# Reading a minibinder's interface with an archaeal Aha1-like domain

The starting design is a helical minibinder of 84 residues that lies across the strands and an adjoining loop of its target, an archaeal Activator of Hsp90 ATPase homologue 1/2-like C-terminal domain-containing protein.

Target sequence: MKKLKVIEQEIIIKSTPHEIYEAFMDSKTHSKFTESKALISREISGSFSVFEGDISGKNVELIQDKKIIQTWRSEGENWPKGYYSTITLIFEPVEEGTMIKFTHVDVPEGAYNSVKEGWSSYYWDPLKKLLEK

Starting design: SEAARRRAAEILASIAGLSEEDFQEALAGHITEVRPAMVVAQVRASDLEAAGTDKELAERYKERFEMLSDLEDLLLEHLNFPGQ

In silico complex, binder last:
């Protein structure tokens, strides 16, 4: 299993679980804060495509305002054809806003650093700018 | 586990006749089906334990997680990662 890595992060955003959940699941909102086209199904087994198809996957489990589990891949060279990792987002209300408990398992080792940095630079930082006042 | 070994053997046999490239892609597809099921089983077992309800169902999810984890490990032995 040394070929695969796990990313675990806890992020607090000064907003509600609902607004954060919707930022991920609404295609227009997702496109806005990532500044790239996102097409996202809200159905179990429905597909999503973000960054003009450079990242894609399917919804595995969705619990409104609480949990998102998706398969996830990049089209980068470190990803075997047809191979997907798995992400989990859990949204818990806390005094300061919402804690996102984020896990990204089964990341190819060669993609680990760029994927880890990408979550911060393309998601957490812009999401805070979108939702915090 | 014996169930995981049996299932892995079935999957590998079902794709054994493919070219190396097609074998790798089909194998990646099977792994991709196993992993989300494994993650879901783990999360559901954890949720049930935290709630303190339905101990038998929580144990069934733990058993499912263990079988799927063994299956994933067996399949991954055959998958090639580019850029190694």

The binder's second helix runs from the target's Lys81 to Tyr84 loop across a strand surface that includes Val60, Ile69 and Thr86. Its third helix passes the target's Asp106 and Leu4, and its tail rests around the target's Pro80.

All structures and binding outcomes here are computed predictions, not measurements. Each variant is built on the best design so far and compared with it, and its edits are dropped unless stated otherwise.

## The rim and the tail

Binder Arg44 forms a salt bridge with target Glu61, while binder Asn80 grazes target Pro80. What follows from changing arginine 44 to lysine and asparagine 80 to leucine?

Prediction: The variant is predicted to bind far more weakly, with no reliable placement on the target. Lysine may lack arginine's reach, or leucine may disturb the tail, but the effects cannot be separated.

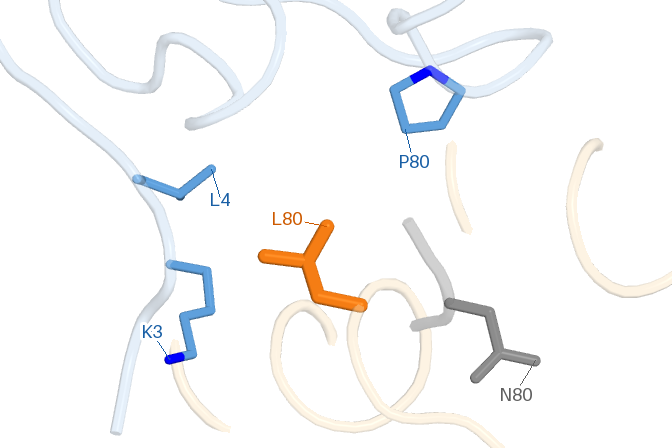
Asparagine 80 to leucine near target Lys3, Leu4 and Pro80, with the old side chain gray, the new one orange and target residues blue. Each close-up shows one of several predicted models, with close polar atoms joined by dashes; only those that persist from model to model count as bonds in the text.

Binder Leu76 rests against target Leu4. What does leucine 76 to serine do?

Prediction: Predicted binding is weaker. Serine hardly reaches Leu4, so the small polar side chain probably gives up useful hydrophobic contact.

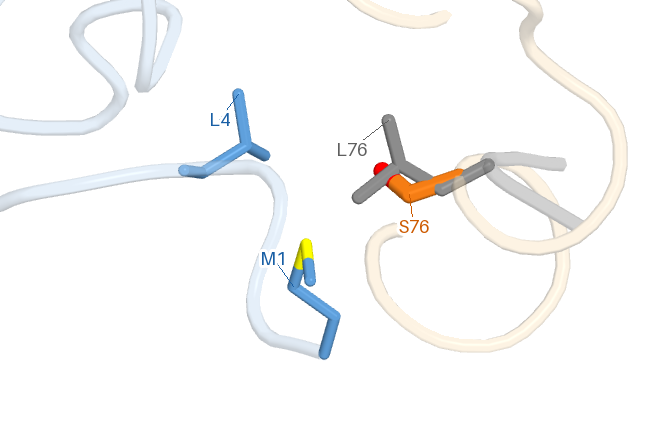
Leucine 76 to serine, with target Met1 and Leu4.

In the tail, binder Pro82 lies against target Asn78, Trp79 and Pro80. How does proline 82 to arginine fare?

Prediction: Predicted binding is about the same. Arginine only brushes target Glu77 and Asn78, which suggests that the proline's contacts are dispensable.

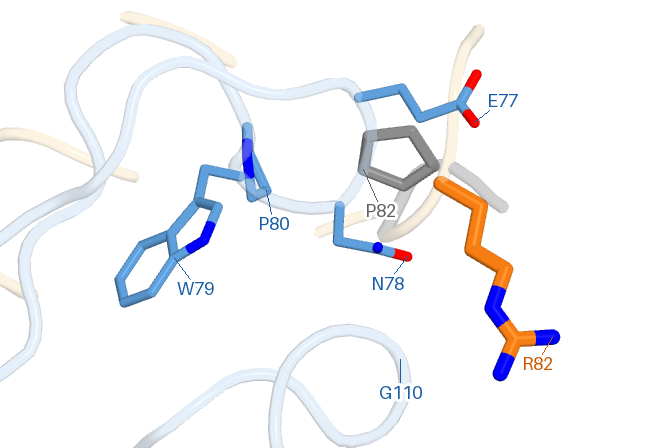
Proline 82 to arginine, with target Glu77, Asn78, Trp79 and Pro80.

Binder Val39 sits on target Ile69 and Thr86. What if valine 39 to phenylalanine is paired with proline 82 to tryptophan, against that same target loop?

Prediction: Predicted binding is much weaker, and no dependable complex emerges. Either aromatic side chain might be too large for its site.

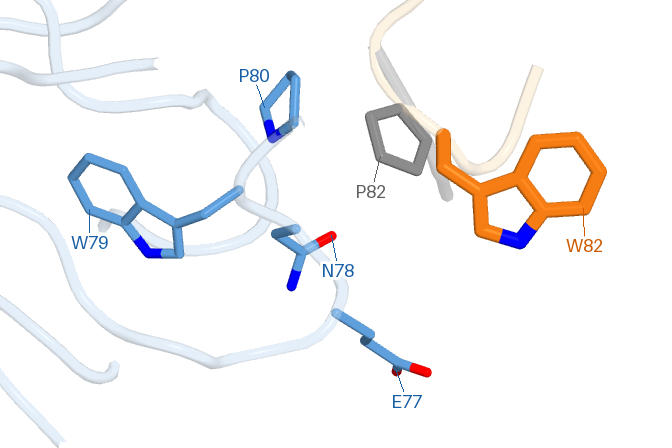
Proline 82 to tryptophan, with target Glu77, Asn78, Trp79 and Pro80.

## Around the target's Tyr83 and Asp106

Binder Ala28 touches target Gly82 and Tyr83, while binder Arg35 hydrogen-bonds to Tyr83 and forms a salt bridge with Asp106. What comes of alanine 28 to threonine with arginine 35 to aspartate?

Prediction: This variant is predicted to bind far more weakly, and its position is uncertain. Aspartate may be repelled by Asp106, threonine may crowd the target loop, or both.

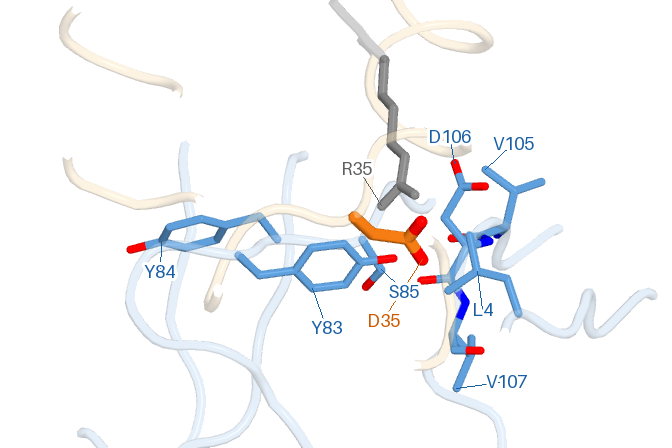
Arginine 35 to aspartate, with the variant laid onto the earlier design's pose near target Tyr83, Tyr84, Val105 and Asp106.

One turn along from Ala28, binder Thr32 hydrogen-bonds to the backbone of target Gly82 and Tyr84. What about alanine 28 to methionine with threonine 32 to tryptophan?

Prediction: Predicted binding is far weaker, with no trustworthy arrangement of the chains. The helix lies close to the loop here, so added bulk and the loss of threonine's hydroxyl are both plausible causes.

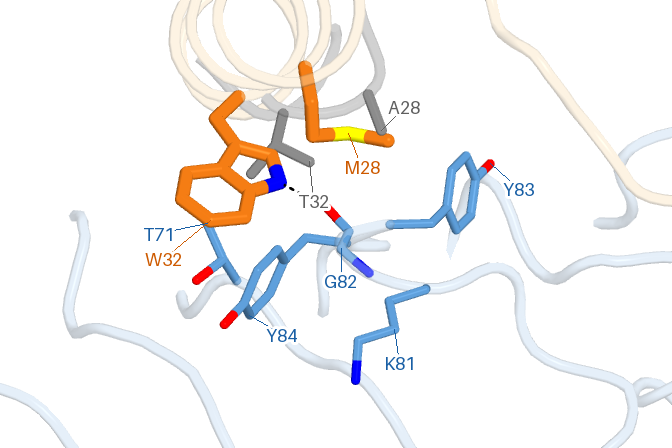
Threonine 32 to tryptophan and alanine 28 to methionine, with target Thr71 and Lys81 through Tyr84.

On the third helix, binder Glu72 sits near target Asp106, which is also negatively charged. What is the effect of glutamate 72 to glutamine?

Prediction: The variant is predicted to bind far more tightly. Gln72 hydrogen-bonds to Asp106, and binder Ile31 now meets target Tyr83. A neutral amide of similar size probably turns repulsion into attraction. This becomes the best design so far, and Gln72 is carried forward.

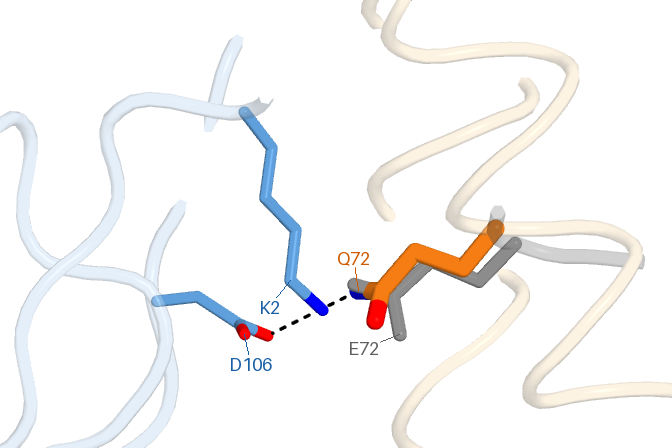
Glutamate 72 to glutamine, with target Lys2 and Asp106.

With binder Ile31 lying against target Tyr83, what does isoleucine 31 to lysine bring?

Prediction: Predicted binding is much weaker, although lysine still touches Tyr83 and adds a salt bridge to Asp106. Binder Pro36 and Val40 gain contacts on the strands, but Ala28 and Thr32 lose target Gly82, and Leu79 loses target Pro80. The new ion pair seems to come at the cost of the fit against the loop.

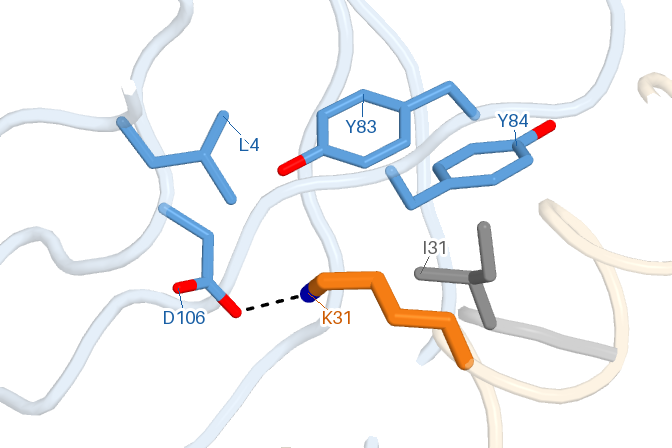
Isoleucine 31 to lysine, with target Leu4, Tyr83, Tyr84 and Asp106.

## Along the helices and their connecting loop

Binder Thr53 lies in a loop and makes no lasting contact with the target. What happens with threonine 53 to valine?

Prediction: Predicted binding is essentially unchanged, probably because valine also stays clear of the target.

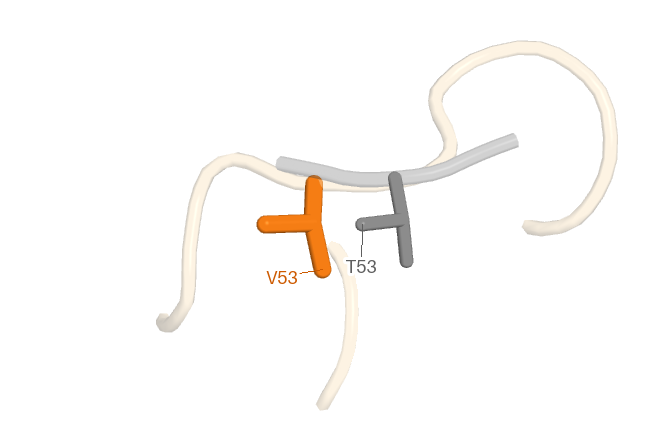
Threonine 53 to valine, with the old binder laid onto the new pose and no target residue close enough to draw.

Binder Pro36 touches target Val60, and binder Gln72 hydrogen-bonds to Asp106. How do proline 36 to tyrosine and glutamine 72 to tyrosine fare together?

Prediction: The variant is predicted to bind about as tightly. Tyr36 keeps Val60 and hydrogen-bonds to target Ser45, while Tyr72 preserves the bond to Asp106. Binder Val39 and Val43 gain strand contacts as Ile31 loses Tyr83, so gains and losses may cancel.

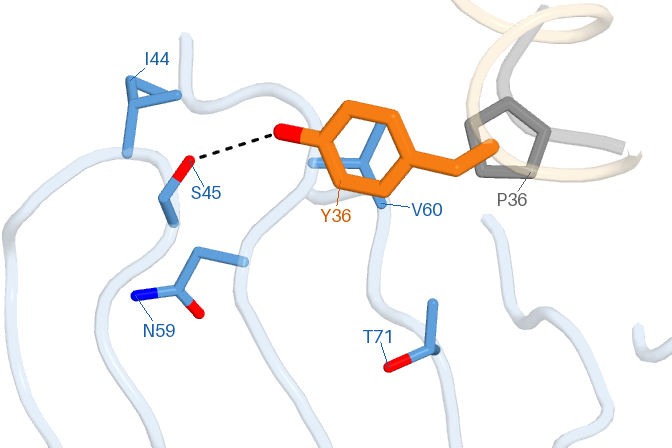
Proline 36 to tyrosine, with target Ser45, Val60 and Thr71.

Binder Ala28 still lies against target Gly82 and Tyr83. What does alanine 28 to leucine do alone?

Prediction: Predicted binding is far weaker, and the binder finds no convincing seat. The likely reason is that the space beside the loop fits a methyl group and little more.

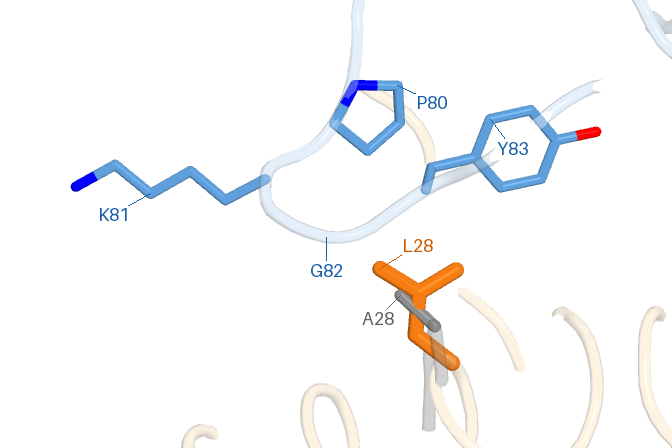
Alanine 28 to leucine, with target Pro80 through Tyr83.

Binder Arg35 now lies against target Val105 and keeps its salt bridge to Asp106, while binder Ser46 has no regular partner on the target. What follows from arginine 35 to asparagine with serine 46 to glutamate?

Prediction: This variant is predicted to bind much more tightly. Asn35 hydrogen-bonds to target Tyr83 and the backbone of Tyr84 while still touching Asp106, and Glu46 stays off the target. Binder Pro36 gains target Thr71, and binder Arg44 comes near the like charge of target Lys67. Asparagine's short-range bonds plausibly explain the gain, though neither edit is tested alone. Both are carried forward in the new best design so far.

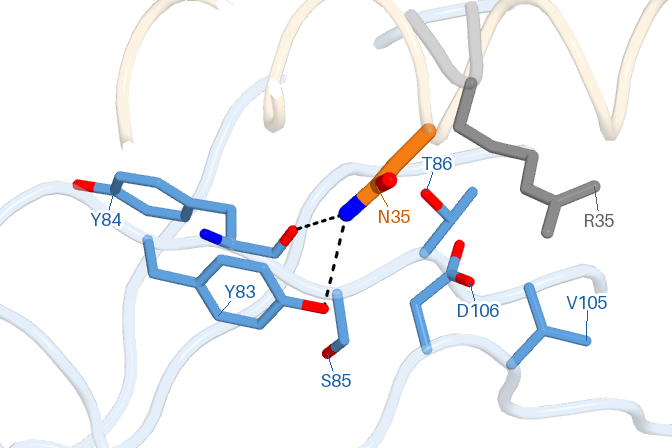
Arginine 35 to asparagine, with target Tyr83, Tyr84, Val105 and Asp106.

Binder Ile31 remains against target Tyr83. How does isoleucine 31 to valine compare?

Prediction: Predicted binding holds about level. Valine keeps the contact, and binder Phe81 regains its own with Tyr83. A slightly smaller hydrophobic side chain apparently serves where lysine does not.

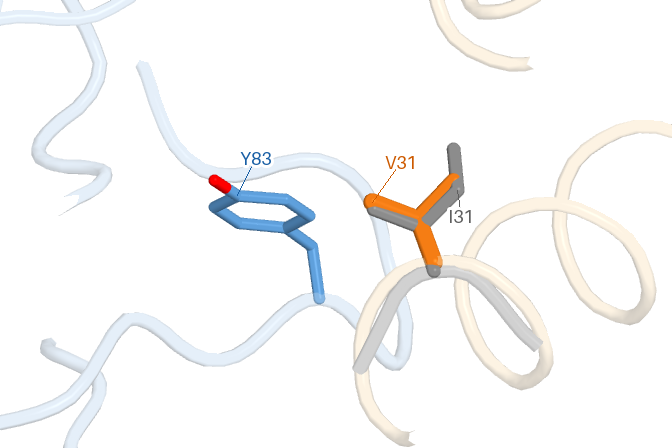
Isoleucine 31 to valine, with target Tyr83.

Neither Glu46 nor Arg60 of the binder consistently touches the target. What about glutamate 46 to methionine with arginine 60 to alanine?

Prediction: Predicted binding is much the same. Neither new residue engages the target, although binder Arg44 is no longer close to target Lys67. Glu46 appears dispensable, which points indirectly to Asn35 as the source of the earlier gain.

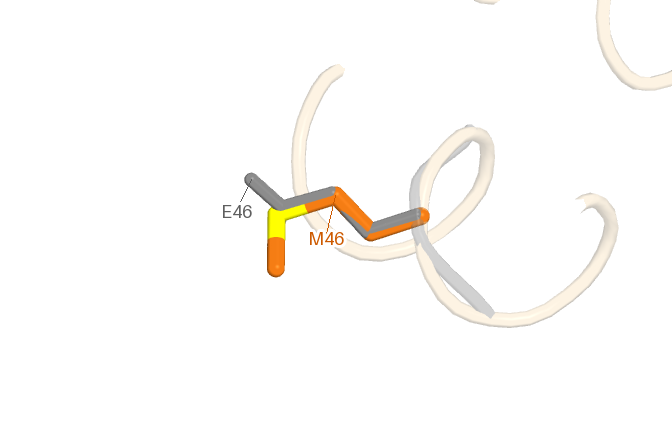
Glutamate 46 to methionine, with no target residue close enough to draw.

Binder Gly29 skims target Gly82, and binder Val39 rests on target Ile69 and Thr86. What comes of glycine 29 to proline with valine 39 to isoleucine?

Prediction: The variant is predicted to bind far more weakly. Pro29 still only skims Gly82, while Ile39 keeps Thr86 and trades Ile69 for target Val105. Proline may distort the helix, or isoleucine may fit the strands less well, and the contacts do not settle which.

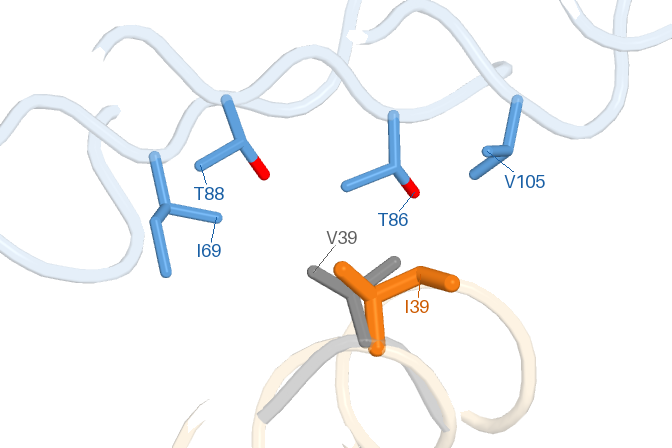
Valine 39 to isoleucine, with target Ile69, Thr86, Thr88 and Val105.

Binder Thr53 and the third helix's Glu77 both lack a stable target contact. What do threonine 53 to valine and glutamate 77 to aspartate do?

Prediction: There is little change in predicted binding, as might be expected of conservative edits that remain outside the interface.

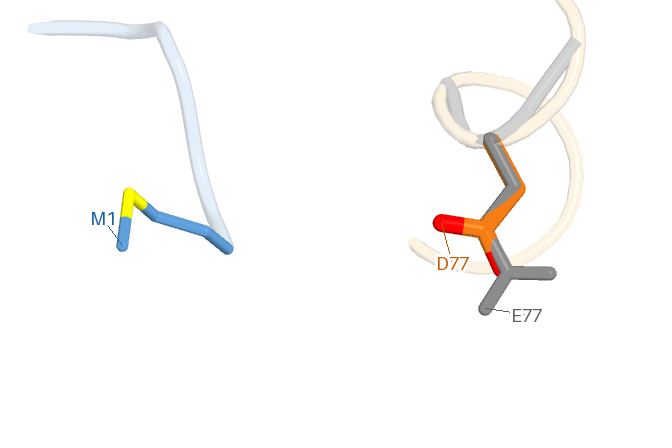
Glutamate 77 to aspartate, with target Met1.

Binder Thr32 leans on target Tyr84 and hydrogen-bonds to the backbone there and at Gly82. What is the effect of threonine 32 to valine?

Prediction: Predicted binding is weaker. Valine touches Tyr83 and Tyr84, but the hydrogen bonds are gone. Since the side chains are nearly the same shape, the missing hydroxyl is the likely cause.

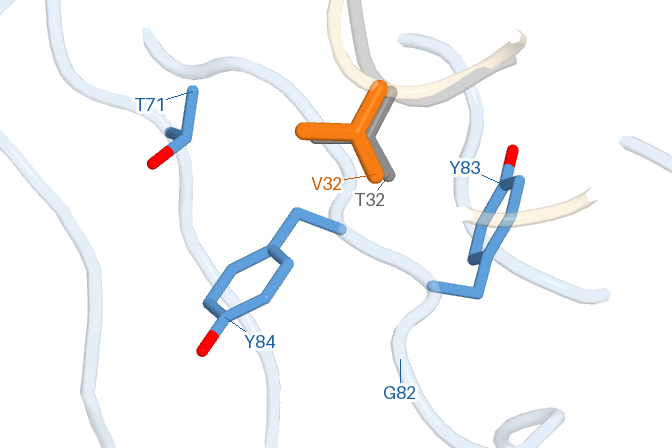
Threonine 32 to valine, with target Thr71, Gly82, Tyr83 and Tyr84.

## The whole interface

The best design overall carries glutamate 72 to glutamine, arginine 35 to asparagine and serine 46 to glutamate. It is predicted to bind far more tightly than the start, and its interface is modelled with confidence.

Final design: SEAARRRAAEILASIAGLSEEDFQEALAGHITEVNPAMVVAQVRAEDLEAAGTDKELAERYKERFEMLSDLQDLLLEHLNFPGQ

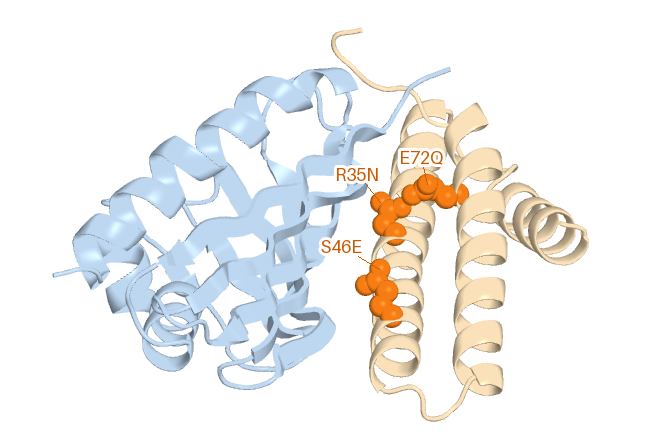
The final complex, with the target pale blue, the binder pale orange and the side chains that differ from the start as orange spheres.

The predictions favor a close fit between the binder's second helix and the target's Gly82, Tyr83 and Tyr84. On the binder, that means a small alanine at 28, a hydrophobic isoleucine or valine at 31, and short hydrogen-bonding side chains, threonine at 32 and asparagine at 35. Facing target Asp106, they favor a neutral hydrogen-bond donor such as glutamine at 72, and facing target Leu4, a hydrophobic leucine at 76.

Binder Val39 covers the strands, and binder Glu25, Arg44 and Asp47 pair with target Lys81, Glu61 and Lys67 respectively, though none is tested alone. Binder positions 46, 53, 60 and 77 tolerate the edits tried, and 82 accepts arginine.

The predictions argue against bulk at 28, lysine at 31, loss of the hydroxyl at 32, serine at 76 and negative charge beside target Asp106. Larger residues at 39 and proline at 29 are also suspect, but only from paired edits. On this surface, a snug fit with hydrogen bonds to the loop's backbone appears to do more for predicted binding than an added salt bridge.